A tryptophan set in a helix, with a phenylalanine and a run of alanines nearby, is the landmark of this site on an S-layer homology domain-containing protein from Candidatus Microthrix sp. The binder is a nanobody. All structures here are computed, and every effect on binding is an estimate that no experiment has tested.

Target sequence: MHQPAAAGFTDVKDTDYFNTPVDWAKASGVTAGTSATTFSPAKTVSRAQMVTFLWAAAGSPEGFPAHGFSDVPAGAYYEEVLNWASPRITAGTAPGVFSPNDVVTRAQMAMFLWRC

Starting nanobody: QVQLVESGGGVVQPGRSLRLSCAASGSLSSFYLVGWYRQAPGKQRELVASILSRGTLTNYADSVKGRFTISRDNSKNTMYLQMNSLKPEDTAVYYCYALERDEDSDIPPSGEKYWGQGTQVTVSS

Folding the sequences together gives this model.
């Protein structure tokens, strides 16, 4: 694991546990921040949004078999994302359950994206 | 509105190399990522390689890892696919693509892709 270049966001301290993941996400191009100078680490995103970031970063792959989650509405914008992600990236929060509207912070999302 | 134009396709013998280029009429850095798909006759198109437009993160299909290298030059608004050790199985129409970015919110991209018209690569045995 190499040390990425500092992202320079005013709301991320070098002592924050998510500092290195945020530095990586900026250097790799995964995030541009919520502004030129902010990352907004405490702002929330849904689990659906988090996996969409991962899918997009993987090249937006297509053509996978239908996911098996029962709590995903037909026509959801993230349906193709879940076709790719299950079980490749996530098996959901319980058997057959994805929990698309559960939230994480952007700091937690950065940690997840970095480990993947 | 951005146009993507591929070039560099052709007919080559197995084991040889080709370099594909994709020129954008606008700024590459305005996209989230850029990359290449390919489609052989009668087959579903497949992701070949991608690179984030403002960073270094790349992705490759397993079938091309170690043989193909994606790169970009944002100052020229062009991306490249270096294809080494070509095999007959690499024969396909190669499409460059770009995924749109939302500059204002850092919310995941919409998934809308812009596509080039394609360039034929034929690896004849």
């Amino acid at each position: 694991m190499h040390q990425p270049a500092a992202a320079g966001f005013t709301d991320v301290k070098d002592t924050d546990y998510f500092n290195t993941p945020v530095d990586w996400a900026k250097a790799s191009g995964v995030t541009a921040g919520t502004s030129a100078t902010t990352f907004s680490p405490a702002k929330t995103v849904s689990r659906a949004q988090m996996v969409t970031f991962l899918w997009a970063a993987a090249g937006s792959p297509e053509g996978f078999p239908a996911h098996g989650f029962s709590d995903v509405p037909a026509g959801a914008y993230y349906e193709e994302v879940l076709n790719w992600a299950s079980p490749r990236i996530t098996a959901g929060t319980a058997p057959g359950v994805f929990s698309p509207n559960d939230v994480v912070t952007r700091a937690q999302m950065a940690m997840f994206l970095w480990r993947c | 509105q951005v146009q993507l134009v591929e070039s560099g396709g052709g007919v080559v013998q197995p084991g040889r190399s080709l370099r594909l280029s994709c020129a954008a009429s606008g700024s590459l850095s305005s996209f989230y990522l850029v990359g290449w798909y390919r489609q052989a006759p009668g087959k579903q198109r497949e992701l070949v390689a991608s690179i984030l437009s403002r960073g270094t993160l790349t992705n490759y299909a397993d079938s091309v890892k170690g043989r193909f290298t994606i790169s970009r030059d944002n100052s020229k608004n062009t991306m490249y696919l270096q294809m080494n050790s070509l095999k007959p199985e690499d024969t396909a129409v190669y499409y460059c693509y770009a995924l749109e970015r939302d500059e204002d919110s850092d919310i995941p991209p919409s998934g809308e892709k812009y596509w080039g018209q394609g360039t034929q690569v034929t690896v004849s045995s």

Numbering is sequential along each chain and follows no antibody scheme. At the start, CDR1 and CDR2 lie against the target around Val30 and Gly59, CDR3 crosses the helix bearing Trp55, and the framework reaches target Glu62. Each design edits the incumbent, the best nanobody so far.

The first design is p.Leu33Val + p.Gly111Arg. Leu33 in CDR1 rests on target Gly59, while Gly111 in CDR3 grazes target Trp55. The modelled interface improves, and both edits stay. Val33 makes only light contact, but Arg111 lies against target Trp55 and Tyr77 and hydrogen-bonds to the latter's backbone. Arginine's long, flat-ended side chain suits aromatic neighbours and plausibly explains the gain, though neither edit is tested alone.

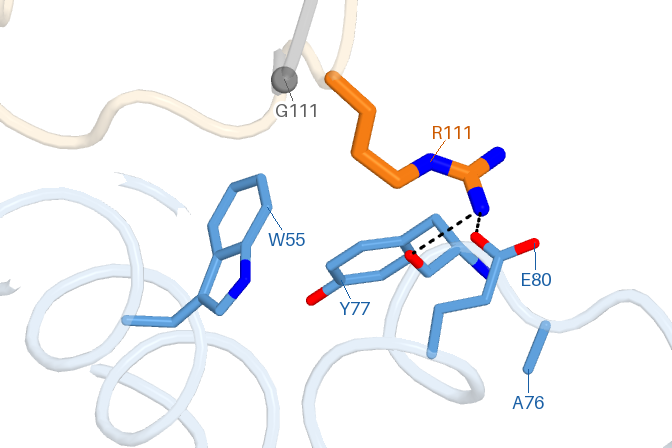
The p.Gly111Arg edit, with the old residue gray, the new one orange and target Trp55, Ala76, Tyr77 and Glu80 blue. The close-ups each come from a single predicted structure, whose polar contacts are dashed; the discussion ignores those that don't recur across predictions.

In p.Ser53Val + p.Ile107Arg, the CDR2 serine has no steady partner, and the CDR3 isoleucine touches target Phe53 and Met109. Predicted affinity is higher, making this the incumbent. Val53 stays out of contact and Arg107 only brushes target Gln49 and Phe53. Nearby, binder Ser105 bonds to the target's Gly33 backbone, and binder Asp106 trades target Thr31 for Thr34 and a salt bridge with Lys43. The benefit may come from the loop settling differently.

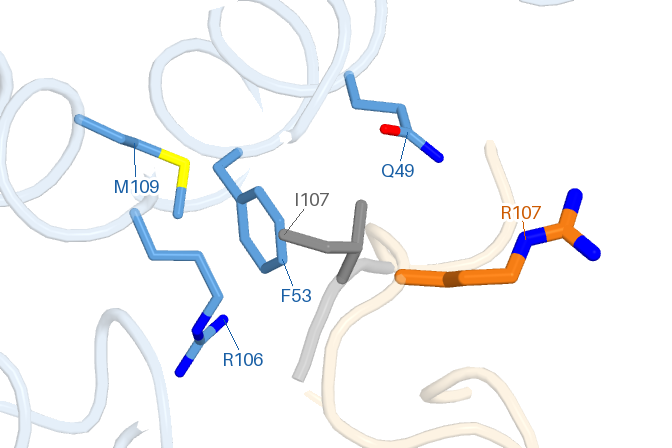
The p.Ile107Arg edit beside target Gln49, Phe53, Arg106 and Met109.

Next comes p.Ser50Thr + p.Ser105Asp + p.Asp106Asn. Ser50 in CDR2 skims target Ala58 and Gly59, and the CDR3 pair holds the contacts just described. The design comes out far behind in the prediction and is dropped. Asp105 engages target Thr31 through Gly33, Phe53 and Arg106, while Asn106 reduces the salt bridge with target Lys43 to a hydrogen bond. Thr50 meets target Gly59, but binder Tyr32, Leu47 and Leu99 each lose packing. The new polar contacts may not repay those losses.

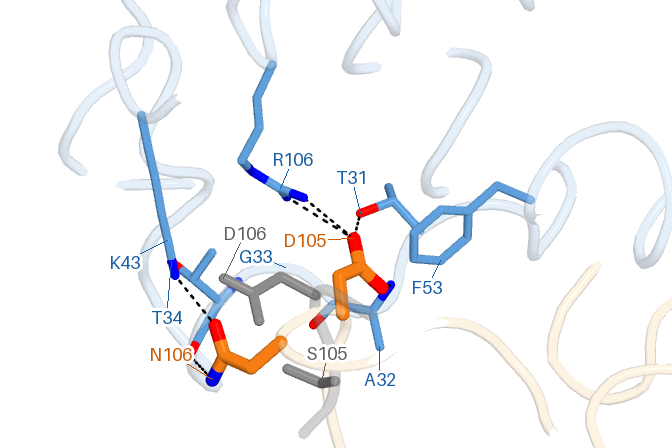
The edits p.Ser105Asp + p.Asp106Asn with target Thr31 through Thr34, Lys43, Phe53 and Arg106.

The edit p.Tyr32Phe removes a CDR1 hydroxyl that bonds to the backbone of target Val30, from a ring lying on target Val30, Phe53 and Ala56. The design is predicted to bind far worse and is set aside. Phenylalanine keeps the packing without the bond, and CDR2 loses contact with target Ala27 and Ala57. In this background, the hydroxyl may help position the binder.

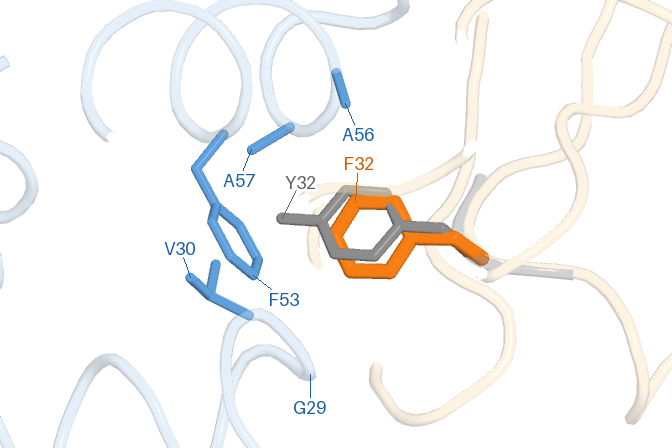
The p.Tyr32Phe edit among target Val30, Phe53 and Ala56.

The design p.Tyr32Phe + p.Glu100Arg + p.Pro109Leu combines that edit with changes in CDR3, where Glu100 has no lasting contact and Pro109 sits on target Phe53 and Ala56. It comes out ahead in the prediction, and all three edits are kept. Phe32 packs as before, and neither Arg100 nor Leu109 holds the target steadily. Binder Asp106 shifts from target Thr34 and Lys43 to the Ala32 backbone, while binder Arg107 settles on target Gln49. The contacts do not clearly explain the reversal, but an edit that hurts alone can evidently belong to a favourable combination.

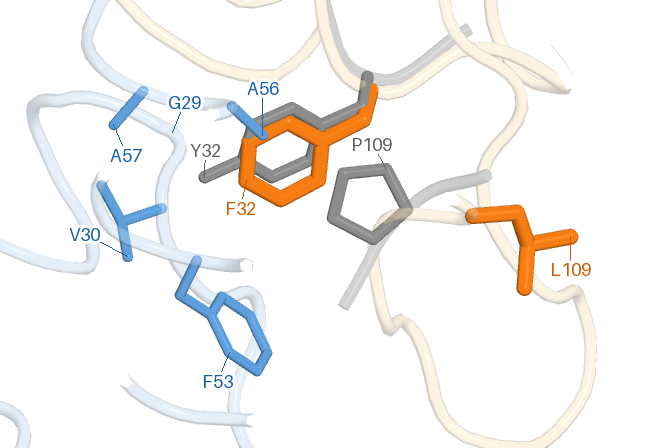
The edits p.Tyr32Phe + p.Pro109Leu near target Val30, Phe53 and Ala56.

With p.Thr56Gly + p.Ser110Pro, the CDR2 threonine being replaced pairs backbones with target Ala27 and Ser28, and the CDR3 serine touches target Trp55 and bonds to the Tyr77 backbone. The modelled interface deteriorates, so the incumbent stands. Pro110 nestles among target Thr52, Trp55, Tyr77 and Val81, but both positions lose their hydrogen bonds. Glycine's flexibility may loosen the backbone pairing.

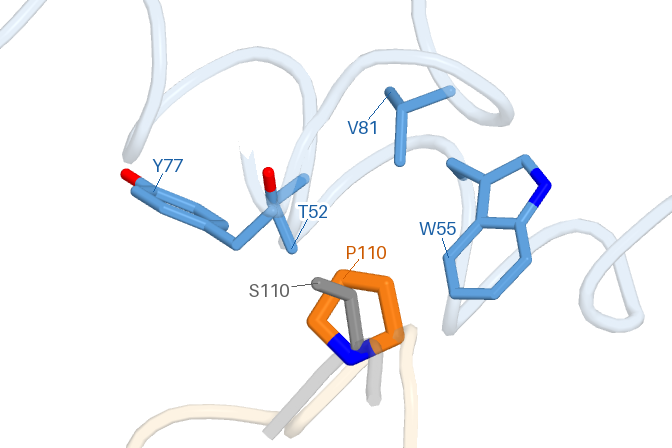
The p.Ser110Pro edit with target Thr52, Trp55, Tyr77 and Val81.

Both edits in p.Leu99Met + p.Arg111Leu fall in CDR3. Leu99 covers target Trp55 and Ala56, while Arg111 leans on target Tyr77 and now bonds to the Gly75 backbone. Predicted affinity is much lower, and neither edit is kept. The replacements preserve that packing, but leucine's side chain cannot hydrogen-bond, and bonds to target Ala27 and Ala32 also vanish. Losing the arginine is a plausible cause, though methionine may contribute.

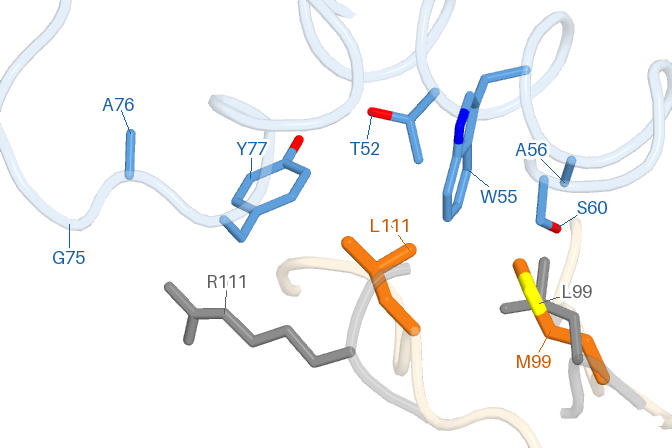
The edits p.Leu99Met + p.Arg111Leu near target Trp55, Ala56, Gly75 and Tyr77.

The edit p.Gly55Glu replaces a CDR2 glycine that lightly touches target Ala27, Ser28 and Gly29. It falls far behind in the prediction and is discarded. No reliable bound arrangement emerges, so new contacts cannot be read. Either bulk or charge could be responsible.

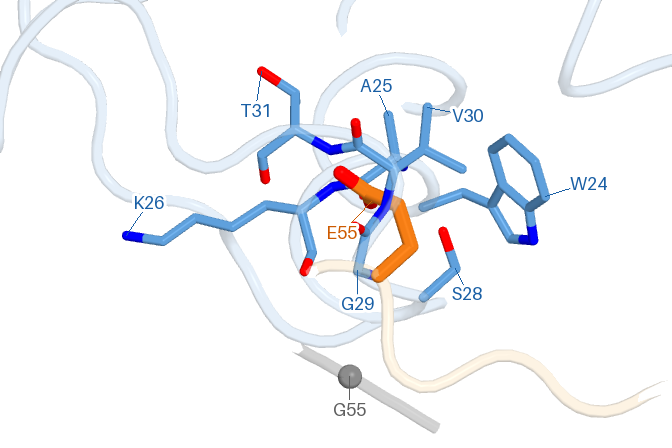
The p.Gly55Glu variant laid onto the incumbent's pose near target Lys26, Ser28 and Gly29.

At the same glycine, p.Gly55Tyr introduces an uncharged ring. This design is also predicted to bind far worse and is dropped, again without a trustworthy pose. Charge alone cannot explain both results. More likely, space is tight or the turn needs glycine's backbone freedom.

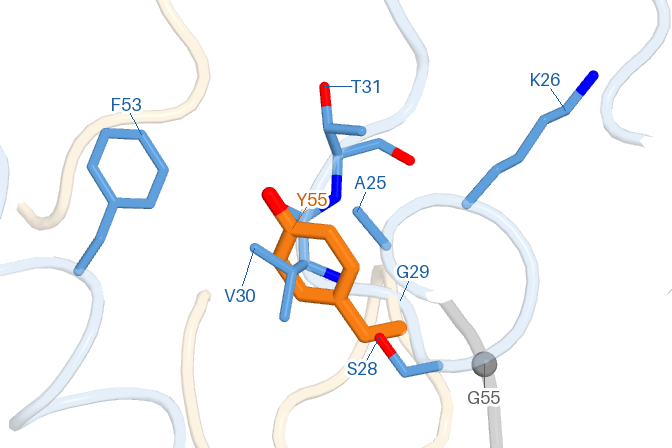
The p.Gly55Tyr variant laid onto the incumbent's pose near target Ser28, Gly29 and Val30.

In p.Ser50Ala + p.Pro108Ala, the serine skims target Ala58 and Gly59, and the CDR3 proline fits against target Thr52, Phe53 and Ala56. The modelled interface deteriorates sharply, leaving the incumbent in place. Ala50 touches as lightly as serine did, whereas Ala108 loses its hold on the helix. Proline probably supplies both nonpolar surface and loop stiffness, although its effect is not isolated.

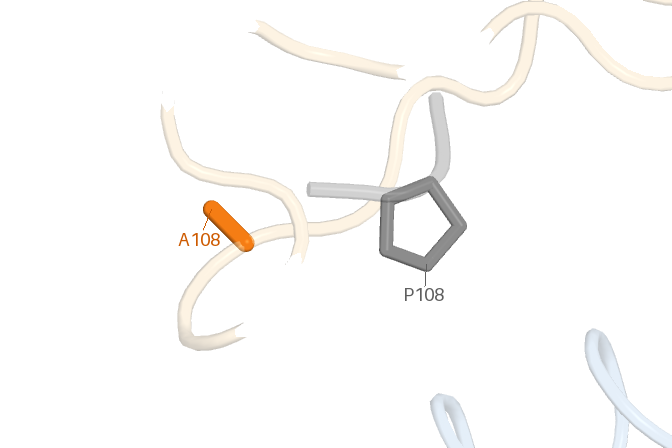
The p.Pro108Ala edit, with the old binder laid onto the new pose and no target residue near enough to draw.

The design p.Gly55Leu + p.Pro108Gln + p.Lys113Thr changes the glycine beside target Ser28, the proline on the helix, and a CDR3 lysine that bonds to target Ser60 and pairs with Glu62. Predicted affinity is far lower, and the edits are abandoned. The model finds no dependable placement, which fits the earlier results at binder positions 55 and 108 but leaves the lysine's share unknown.

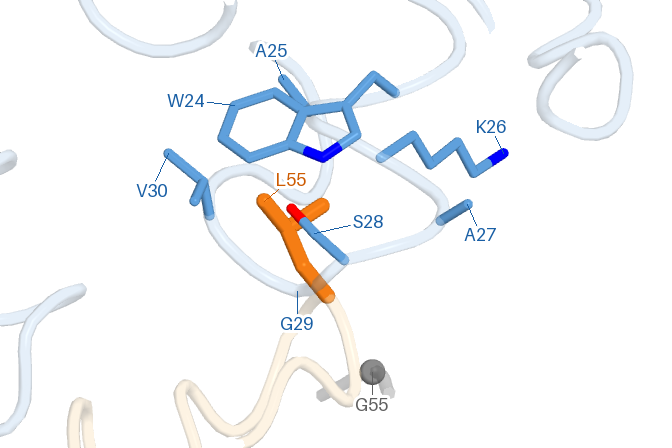
The p.Gly55Leu variant laid onto the incumbent's pose beside target Trp24 through Val30.

In p.Val33Arg + p.Leu52Val + p.Asn59Phe, the valine grazes target Ala56, Gly59 and Ser60. The leucine and asparagine belong to CDR2, the former covering target Gly29, Val30 and Ala57, the latter bonding to the Ala57 backbone and touching Ala58. The design comes out far behind in the prediction and is not kept. Its pose is uncertain, but large side chains may crowd these small target residues, and the shorter valine may leave a gap.

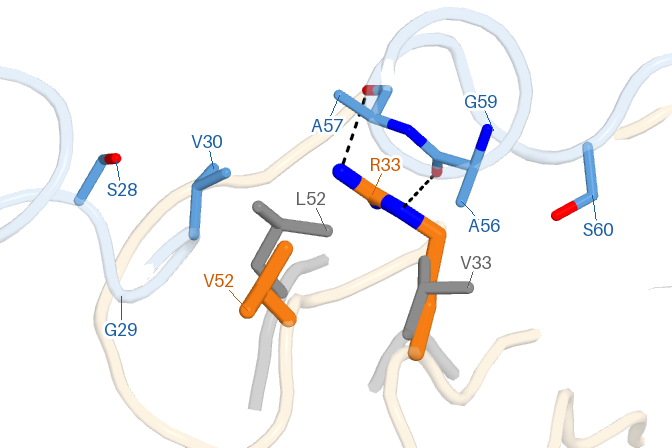
The edits p.Val33Arg + p.Leu52Val near target Gly29, Val30, Ala56, Ala57 and Gly59.

The edit p.Arg54Asn shortens a CDR2 residue that rests on target Ala32. The design is predicted to bind better and becomes the incumbent. Asn54 only brushes target Lys26, Gly29 and Ala32. Binder Arg101 now lies on target Ala32 and bonds to the Gly33 backbone, and binder Tyr97 gains a bond to target Ser60. Removing one arginine may make room for another that fits better.

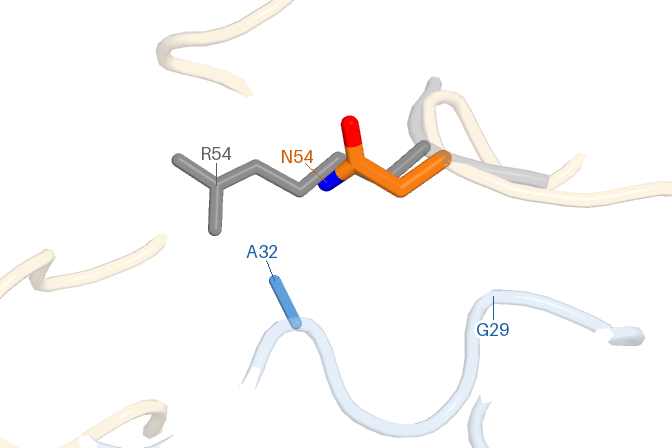
The p.Arg54Asn edit beside target Gly29 and Ala32.

With p.Arg111Tyr, a ring replaces the arginine that touches target Tyr77 and bonds to the Gly75 backbone. Predicted affinity is much lower, so arginine stays. Tyr111 contacts target Trp55 and Tyr77, but the backbone bond disappears, as do bonds to target Ala27 and Ser60 elsewhere. Together with the leucine result, this suggests that packing cannot replace arginine's hydrogen bonding here.

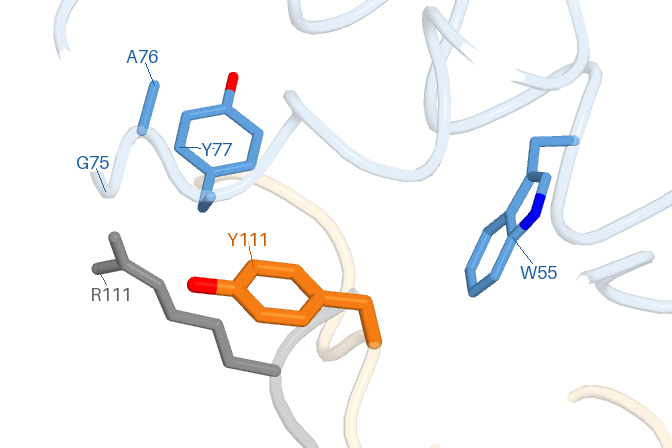
The p.Arg111Tyr edit with target Trp55, Gly75, Ala76 and Tyr77.

The design p.Phe32Ile + p.Lys113Arg alters the ring on target Val30, Phe53 and Ala56 and the lysine at target Ser60 and Glu62. It is predicted to bind far worse and is rejected. No convincing pose remains to interpret. Although hydrophobicity and charge are preserved, shape may matter at either position.

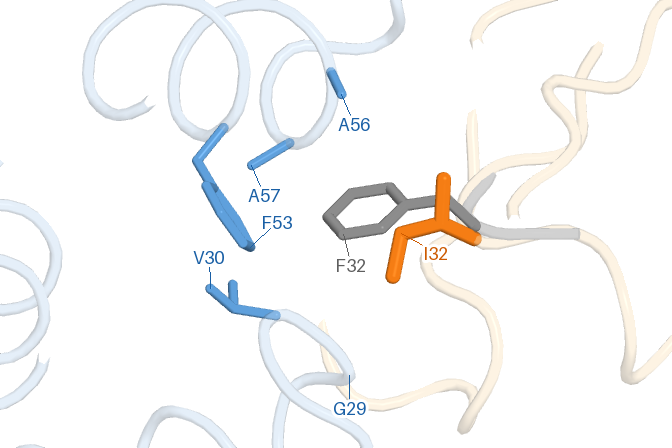
The p.Phe32Ile variant laid onto the incumbent's pose among target Val30, Phe53 and Ala56.

In p.Ser50Arg + p.Glu103Arg, the serine lies lightly against target Ala58 and Gly59, and the CDR3 glutamate against target Gly33 and Thr34. The modelled interface deteriorates greatly, and the incumbent holds. Arg50 reaches target Gly59, while Arg103 bonds to the target's Ala32 backbone and touches Thr34 and Ser35. However, framework Tyr37 and Arg45 lose their grip on target Ser60 and Glu62, which probably outweighs the additions.

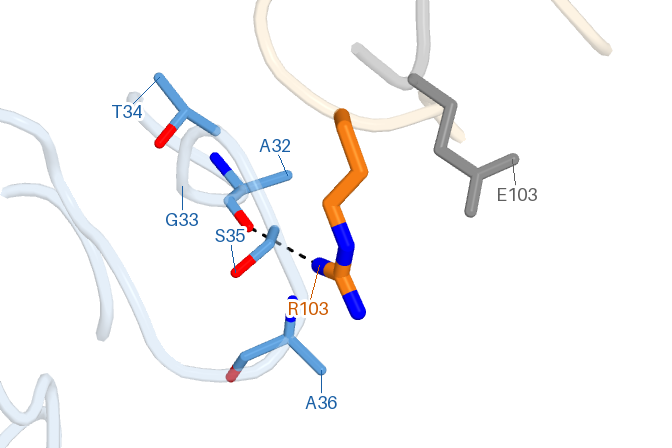
The p.Glu103Arg edit beside target Ala32 through Ala36.

The best design overall is predicted to bind far better than the start. It carries p.Tyr32Phe + p.Leu33Val + p.Ser53Val + p.Arg54Asn + p.Glu100Arg + p.Ile107Arg + p.Pro109Leu + p.Gly111Arg.

Final nanobody: QVQLVESGGGVVQPGRSLRLSCAASGSLSSFFVVGWYRQAPGKQRELVASILVNGTLTNYADSVKGRFTISRDNSKNTMYLQMNSLKPEDTAVYYCYALRRDEDSDRPLSREKYWGQGTQVTVSS

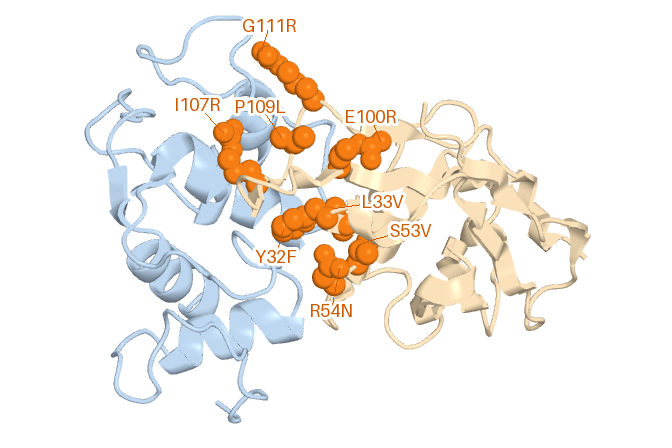
The final complex, with the target pale blue, the binder pale orange and side chains that differ from the start as orange spheres.

For this target, the predictions favour closely fitted nonpolar side chains, with binder Phe32, Leu52, Leu99 and Pro108 covering target Val30 and the helix from Thr52 to Ala57. Around that core, they favour hydrogen bonds to exposed target backbone from binder Thr56, Asn59, Tyr97, Arg101, Asp106 and Ser110, and especially from an arginine at 111 lying beside target Tyr77. Opposite charges secure the edges of the model, where binder Asp106 meets target Arg106, and binder Arg45 and Lys113 meet target Glu62 alongside framework Tyr37. In CDR2, the predictions prefer glycine at 55 and asparagine over arginine at 54. They disfavour bulky side chains at binder position 55 and new contacts gained at the expense of existing backbone bonds, core packing or the framework's hold on target Glu62.